# Fitting a minibinder to a Flavobacteriales cytochrome c domain-containing protein

The surface covered by the binder was a patchwork of loops, short strands and helices, with hydrophobic side chains lying beside exposed backbone. It belonged to a cytochrome c domain-containing protein from Flavobacteriales, and the sequence used may represent just one domain.

The target sequence: MKTKMKTILSVCMLASLLYACTKSDKGPLDCSGIENGTAITDDCGDCHKWMIYNYVTHAVTEIDDTTNALLGATEMFTSPNNPMNPAWNASCTDCNEILNGIAALDTCGTCHSSYMYAPPGGVTPVATLADTAGLEGMFILAGSPLDIANNPSWNNCK

The starting binder, 72 residues long: NEKNAEKVFKKIEKYGSFDAFAKDMKKKKSLTEFEKRELKRLKSLYRIYKKQGRKKLFLQVLAQSPLVDLFQ

Structure prediction before any mutation:
């Protein structure tokens, strides 16, 4: 029994050493597919890298990994989700600046809301698809053929 | 247009993701700049559908999309 315990302990110590020696593993991939990368996903599902900002020149450069990166004397890391980054959530923010909004921009630069159309003469703007819940009428998507046929303001660049 | 919306919806679902569907449609079609913007908007609305459900509402979105006849 003592001999088996010494053997088991020796094997466990050797197994731990072998595990450490064979631990040449891939670090976790970030959303860009970079091993040990620091990119993060926005609320639209878009992947964004961290940046290096030069506060003297105002230059912005993407970086794959903030860990162990060397910064110049006038440089700092800036997160892609900072409030001043216009790219964050841009792909699913509509022309009314609504996250997951359903408004559409015409060629004149005019933003048109989607709405519920409920005759006789009811039009209720909706900012998101969730806002249609419990509303009566037919949903009309901004910029659709149905909207354009009933919206004389569409592309009216007066 | 409702019939075409059902066809396009089934086609999107067969690809397993909107990105796979969109990539194949861009490869097979020459899209105008307007159609590219509408495809981007449709992607966002499909993502909302996958998170929140409400299939009938998404089918209304598809039926009203200028892309529905192009992609049927």
């Amino acid at each position: 029994m003592k001999t088996k315990m010494k053997t088991i302990l020796s094997v466990c110590m050797l197994a731990s050493l072998l595990y450490a020696c064979t631990k040449s593993d891939k670090g976790p991939l970030d959303c860009s597919g970079i091993e040990n990368g620091t990119a993060i996903t926005d609320d639209c599902g878009d992947c964004h890298k961290w940046m290096i900002y030069n506060y003297v020149t105002h230059a912005v450069t993407e970086i794959d990994d903030t860990t162990n990166a060397l910064l110049g004397a006038t440089e700092m890391f800036t997160s892609p989700n900072n409030p001043m980054n216009p790219a964050w959530n841009a792909s699913c923010t509509d022309c009314n600046e609504i996250l997951n909004g359903i408004a559409a921009l015409d060629t004149c630069g005019t933003c048109h809301s989607s709405y519920m159309y409920a005759p006789p003469g009811g039009v209720t703007p909706v900012a998101t698809l969730a806002d249609t819940a419990g509303l009566e009428g037919m949903f009309i998507l901004a910029g659709s053929p149905l909207d354009i046929a009933n919206n004389p303001s569409w592309n009216n660049c007066k | 247009n409702e019939k075409n919306a059902e066809k396009v919806f089934k086609k999107i679902e067969k690809y397993g993701s909107f990105d796979a569907f969109a990539k194949d449609m861009k490869k097979k079609k020459s899209l105008t700049e307007f159609e590219k913007r509408e495809l981007k908007r449709l992607k966002s609305l499909y993502r909302i559908y996958k998170k929140q459900g409400r299939k009938k509402l998404f089918l209304q979105v598809l039926a009203q999309s200028p892309l529905v006849d192009l992609f049927q």

Every structure and every verdict on binding here came from computation, with nothing measured. Each step altered the parent sequence, meaning the best design up to that point.

## 1. Glutamine 64 to lysine

Binder Gln64, in helix 4, hydrogen-bonded to the backbone of target Phe139 and Leu141 and to Ser144, and touched Leu146. Lysine was predicted to impair binding severely, so glutamine stayed. No reliable pose emerged. An amide can both donate and accept hydrogen bonds, and lysine, only a donor, probably could not replace it.

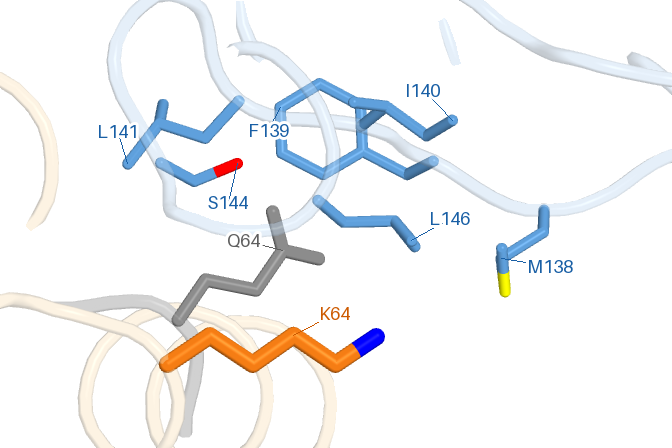
Glutamine 64 to lysine near target Phe139, Leu141 and Ser144, with the old side chain gray, the new one orange and target residues blue. Dashes in these pictures mark polar contacts in a single prediction; the text goes by what most predictions agree on, which may be fewer bonds.

## 2. Arginine 47 to asparagine

In helix 3, binder Arg47 lay against target Cys44 and hydrogen-bonded to its backbone. The change was predicted to impair binding and was dropped. Asparagine only grazed Cys44, perhaps for lack of reach, and helix 4 lost some packing against target Phe139, Ser144 and Leu146.

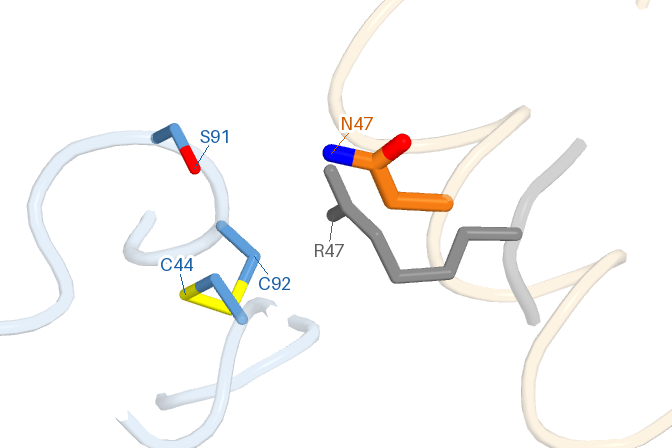
Arginine 47 to asparagine, with target Cys44, Ser91 and Cys92.

## 3. Arginine 41 to tyrosine, leucine 57 to asparagine

Binder Arg41, in helix 3, touched target Leu141 and bonded to the Ala142 backbone, while Leu57, in helix 4, covered target Leu129 and Phe139. Together the changes were predicted to impair binding greatly, and neither was kept. The binder could not be placed with confidence. Losing either a backbone bond or a hydrophobic cover might have been responsible.

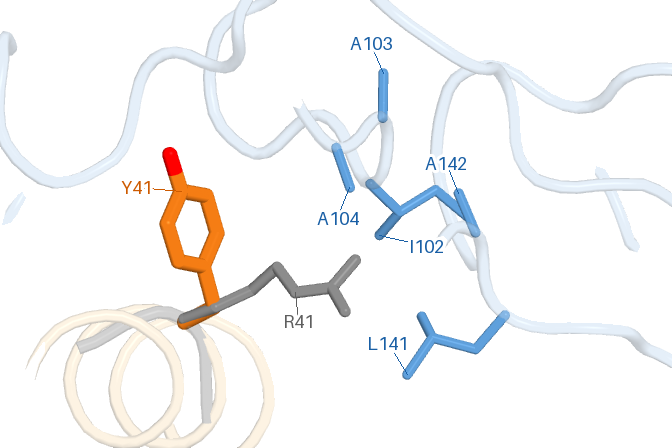
Arginine 41 to tyrosine, laid onto the parent's pose near target Ile102, Leu141 and Ala142.

## 4. Aspartate 24 to glutamate, phenylalanine 34 to tyrosine

Neither binder residue, in helices 2 and 3 respectively, had touched the target consistently. A large improvement in binding was predicted, and both changes entered the parent sequence. Tyr34 hydrogen-bonded to the backbone of target Gly143, and binder Pro66 met target Pro145. Glu24 still had no steady contact, making the new hydroxyl the likelier cause, although it was never tested alone.

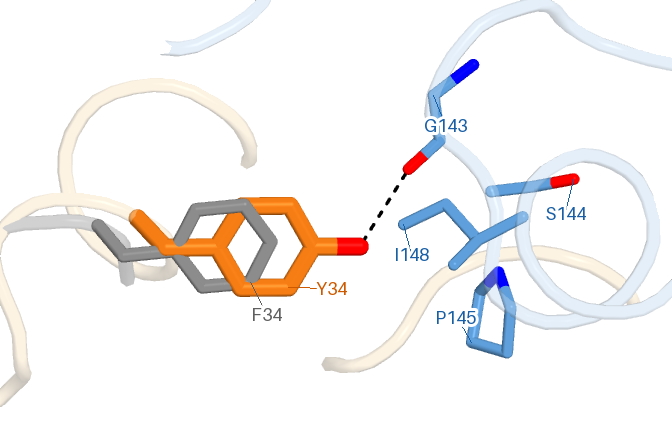
Phenylalanine 34 to tyrosine beside target Gly143, Ser144 and Pro145.

## 5. Arginine 41 to proline, lysine 51 to glutamate

Binder Arg41 now bonded to the backbone of target Ile102 and Ala142, whereas Lys51, further along helix 3, had no steady partner. This pair was predicted to impair binding badly and was discarded. No dependable pose remained. Proline could not supply arginine's bonds and may have distorted the helix, though the charge reversal could also have contributed.

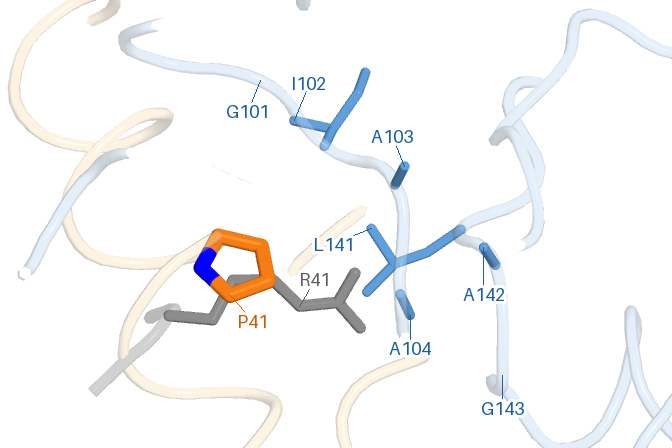
Arginine 41 to proline near target Ile102, Leu141 and Ala142.

## 6. Arginine 47 to lysine, arginine 54 to leucine

Binder Arg47 rested on target Cys44, and Arg54, in a binder loop, hydrogen-bonded to target Thr132 and the Leu129 backbone. The changes were predicted to impair binding, so the parent sequence stood. Lys47 formed a salt bridge with target Asp46, but Leu54 merely brushed target Ala130. The new charge pair apparently did not repay the lost hydrogen bonds.

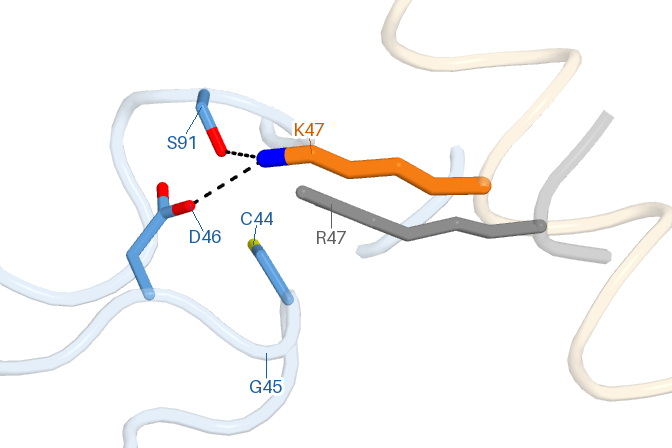
Arginine 47 to lysine, with target Cys44, Asp46 and Ser91.

## 7. Tyrosine 34 to histidine, valine 61 to methionine

Binder Tyr34 bonded to target Gly143, while Val61, in helix 4, lightly touched target Leu129, Phe139 and Leu141. Binding was predicted to be much impaired, and both changes were rejected. Met61 settled against Leu129 and Phe139, but His34 lost the backbone bond and binder Pro66 left target Pro145. Those losses may have outweighed the added packing, or methionine may have been too bulky.

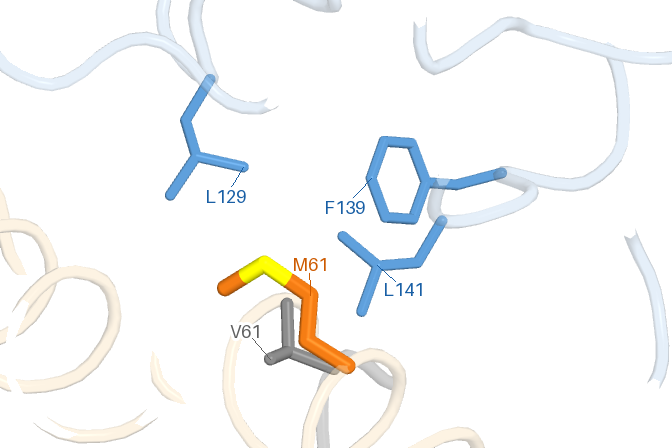
Valine 61 to methionine near target Leu129, Phe139 and Leu141.

## 8. Leucine 45 to methionine

In this parent sequence, Leu45 of helix 3 leaned on target Leu129. Methionine was predicted to improve binding and was carried forward. It reached target Ile102, Leu129 and Leu141, while binder Ile48 also met Leu129. A flexible, unbranched side chain probably followed this hydrophobic patch more closely.

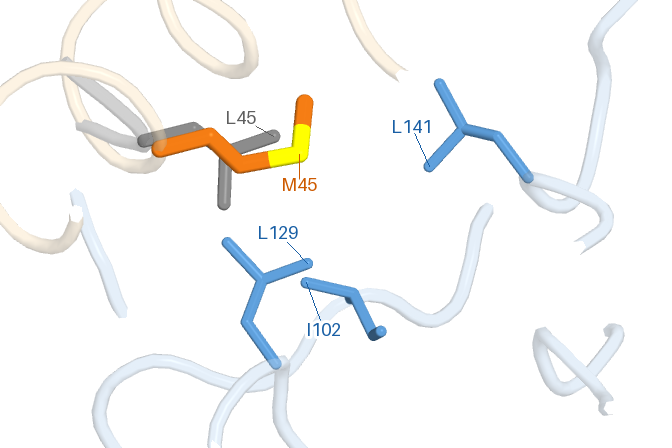
Leucine 45 to methionine among target Ile102, Leu129 and Leu141.

## 9. Arginine 47 to lysine, glutamine 64 to tyrosine

Both binder residues bonded to target backbone, Arg47 at Cys44 and Gln64 at Phe139 and Leu141. Replacing them was predicted to impair binding sharply, leaving the parent sequence unchanged. The variant had no trustworthy pose. Given step 1, the loss of glutamine was the stronger suspect.

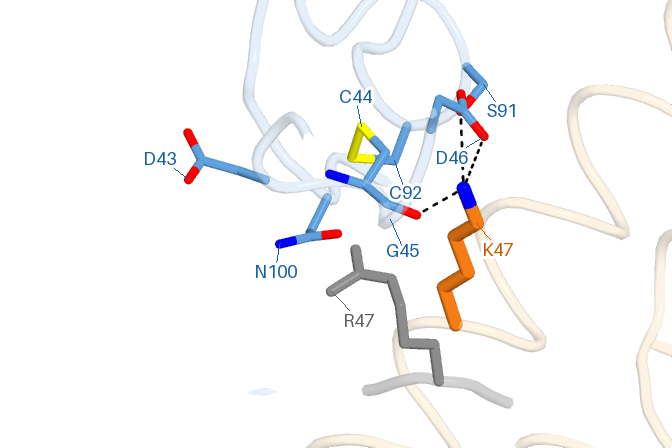
Arginine 47 to lysine near target Cys44, Asp46 and Asn100.

## 10. Methionine 45 to proline, arginine 47 to asparagine

Binder Met45 covered target Ile102, Leu129 and Leu141, and Arg47 still held target Cys44. The combination was predicted to improve binding and became the parent sequence. Pro45 kept Ile102 and Leu129, and Asn47 hydrogen-bonded to target Asn100. Binder Arg37 gained a backbone bond to target Gly143 and contact with Trp154, although binder Asp19 now sat near target Asp46, a like charge.

Asparagine alone had fared worse in step 2, so context seemed to matter. Proline, which often bends helices, may have repositioned its neighbors.

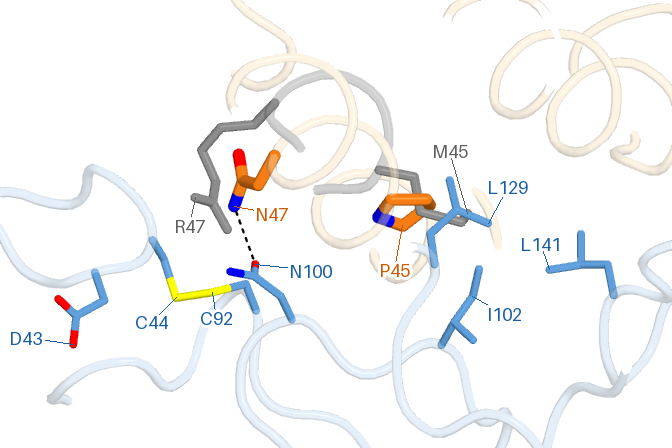
Methionine 45 to proline and arginine 47 to asparagine, with target Cys44, Asn100, Ile102 and Leu129.

## 11. Arginine 41 to lysine, leucine 57 to lysine

Binder Arg41 bridged the backbone of target Ile102 and Ala142, and Leu57 touched target Leu129. The two lysines were predicted to impair binding and were set aside. Lys57 still met Leu129, but Lys41 only skimmed target Ala104, and binder Arg37 lost its contacts. Positive charge alone seemed no substitute for arginine's broad array of hydrogen-bond donors.

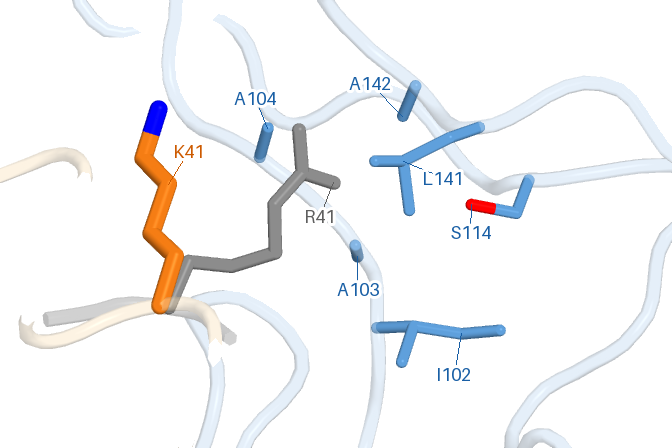
Arginine 41 to lysine beside target Ile102, Ala104 and Ala142.

## 12. Glutamine 64 to lysine

Binder Gln64 retained its backbone bonds to target Phe139 and Leu141. In this newer parent sequence, lysine was again predicted to impair binding severely, and was rejected. With no convincing pose, it appeared that the gains elsewhere could not cover for the amide.

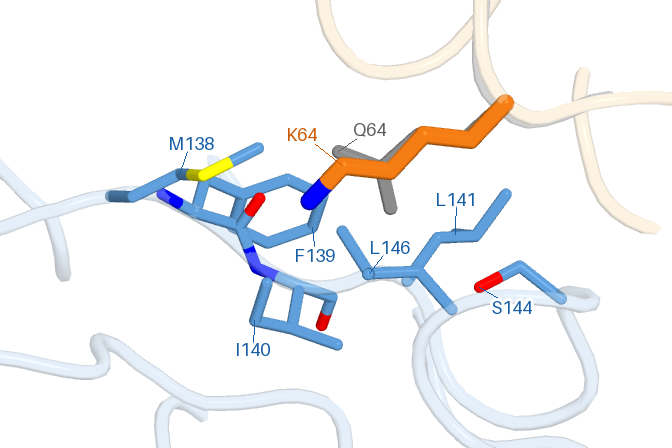
Glutamine 64 to lysine, laid onto the parent's pose near target Phe139, Leu141 and Leu146.

## 13. Glutamine 52 to glutamate

Binder Gln52, late in helix 3, made only glancing contact with target Ala130. Predicted binding was essentially unchanged, and the parent sequence was retained. Glutamate grazed the same residue, suggesting that this position was too peripheral for the charge to matter.

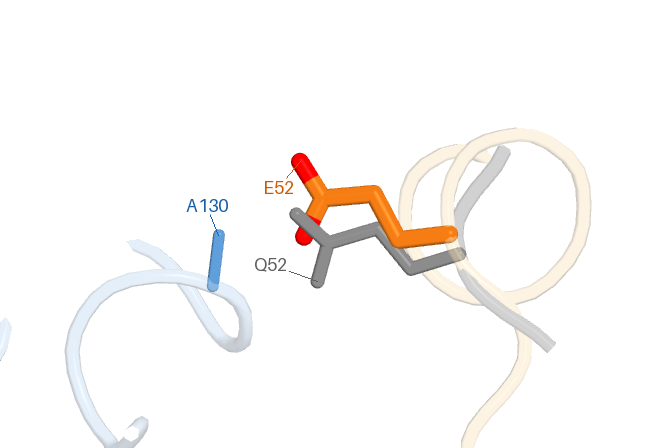
Glutamine 52 to glutamate beside target Ala130.

## 14. Proline 45 to leucine, phenylalanine 58 to tyrosine

Binder Pro45 sat on target Ile102 and Leu129, while Phe58, in helix 4, had no lasting target contact. The prediction was a large impairment of binding, so neither change survived. Leu45 kept only Ile102, Tyr58 found no partner, and binder Arg37 released target Gly143 and Trp154. This fitted a role for proline in positioning helix 3, though tyrosine could have disturbed the binder's own fold.

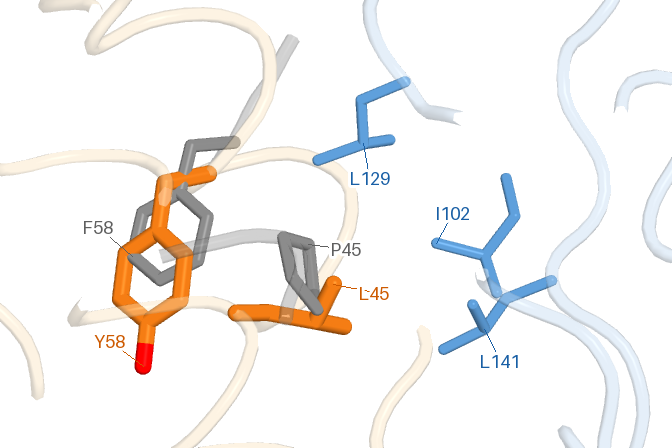
Proline 45 to leucine and phenylalanine 58 to tyrosine, with target Ile102, Leu129 and Leu141.

## 15. Glutamine 64 to tryptophan

Besides making its backbone bonds, binder Gln64 lay against target Leu141 and Leu146. Tryptophan was predicted to impair binding heavily and was not adopted. Its ring touched target Met138 and Leu146, but the backbone bonds vanished, as did the contacts of binder Arg37. Hydrophobic bulk was apparently a poor trade for well-placed polar groups.

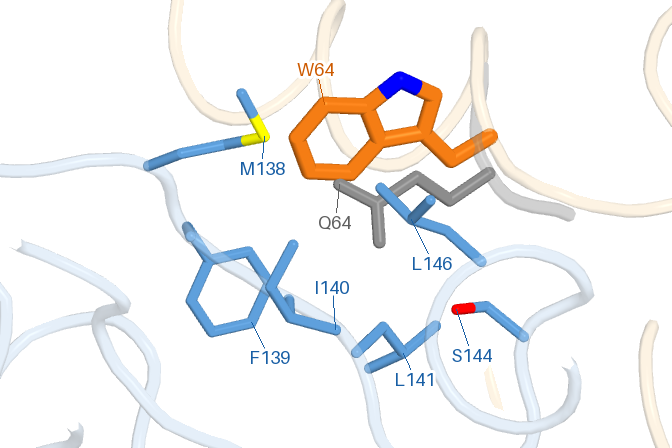
Glutamine 64 to tryptophan near target Met138, Phe139, Leu141 and Leu146.

## 16. Aspartate 19 to serine, phenylalanine 58 to tryptophan

Binder Asp19, in helix 2, lay close to the negative target Asp46, and Phe58 still lacked a steady contact. These changes were predicted to impair binding, and the parent sequence held. Neither new residue engaged the target. The like-charge pairing disappeared, but so did binder Arg37's bond to target Gly143 and binder Val61's contact with target Leu141. The larger ring may have shifted the helices, but the contacts did not establish a cause.

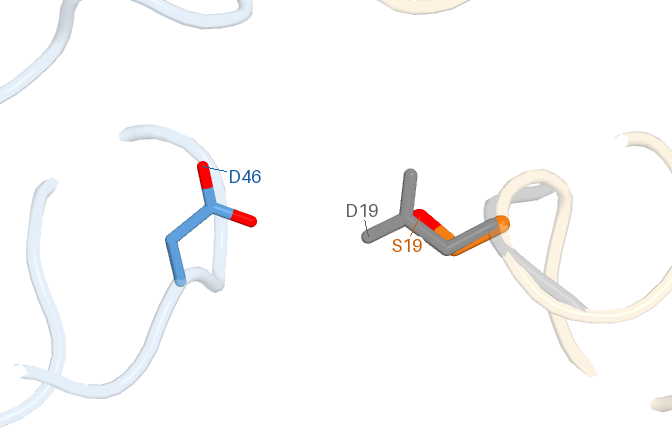
Aspartate 19 to serine beside target Asp46.

## 17. Lysine 51 to tyrosine, glutamine 64 to tyrosine

Binder Lys51 just reached target Asn100, while Gln64 held the backbone of target Phe139 and Leu141. The tyrosines were predicted to impair binding greatly and were dropped. No reliable pose was found, most plausibly because the glutamine was gone.

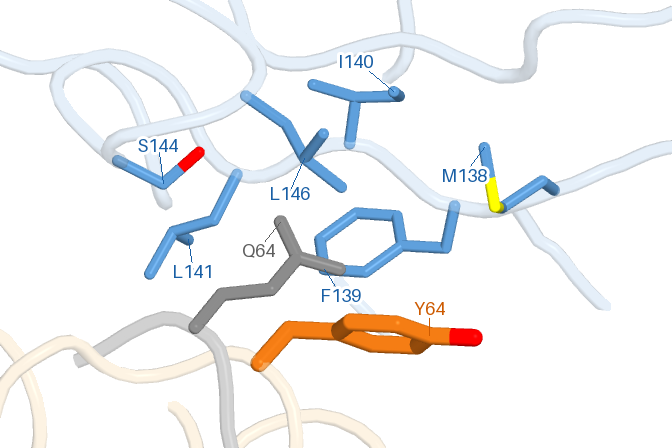
Glutamine 64 to tyrosine near target Phe139, Leu141 and Leu146.

## What the target wanted

The best design came from step 10 and was predicted to bind far better than the start. It carried aspartate 24 to glutamate, phenylalanine 34 to tyrosine, leucine 45 to proline and arginine 47 to asparagine.

Its sequence: NEKNAEKVFKKIEKYGSFDAFAKEMKKKKSLTEYEKRELKRLKSPYNIYKKQGRKKLFLQVLAQSPLVDLFQ

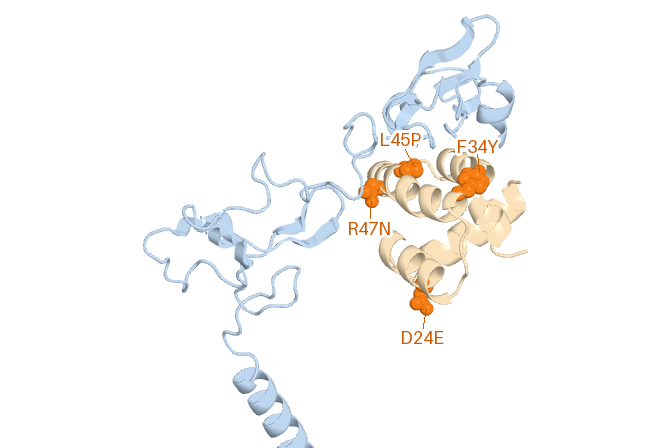
The whole final complex, with the target pale blue, the binder pale orange and side chains differing from the start as orange spheres.

The predictions favored side chains that hydrogen-bonded to exposed target backbone. Binder Gln64, facing target Phe139 and Leu141, was the clearest case. Binder arginines 37, 41 and 54 played similar roles, as did Lys43 and Ser44, though none was tested alone.

They also favored hydrophobic cover for target Ile102, Leu129, Phe139 and Leu141, supplied by binder Pro45, Ile48, Leu57 and Val61. Pro45 was favored together with Asn47, and Tyr34 together with Glu24, although the tyrosine's bond was not among the final contacts.

The predictions argued against lysine or aromatic rings at binder position 64 and, from paired changes only, against replacing Arg41 or Arg54, making position 57 polar, or enlarging Phe58. A new salt bridge or extra packing did not rescue the variants that surrendered the backbone bonds of Arg54 or Gln64.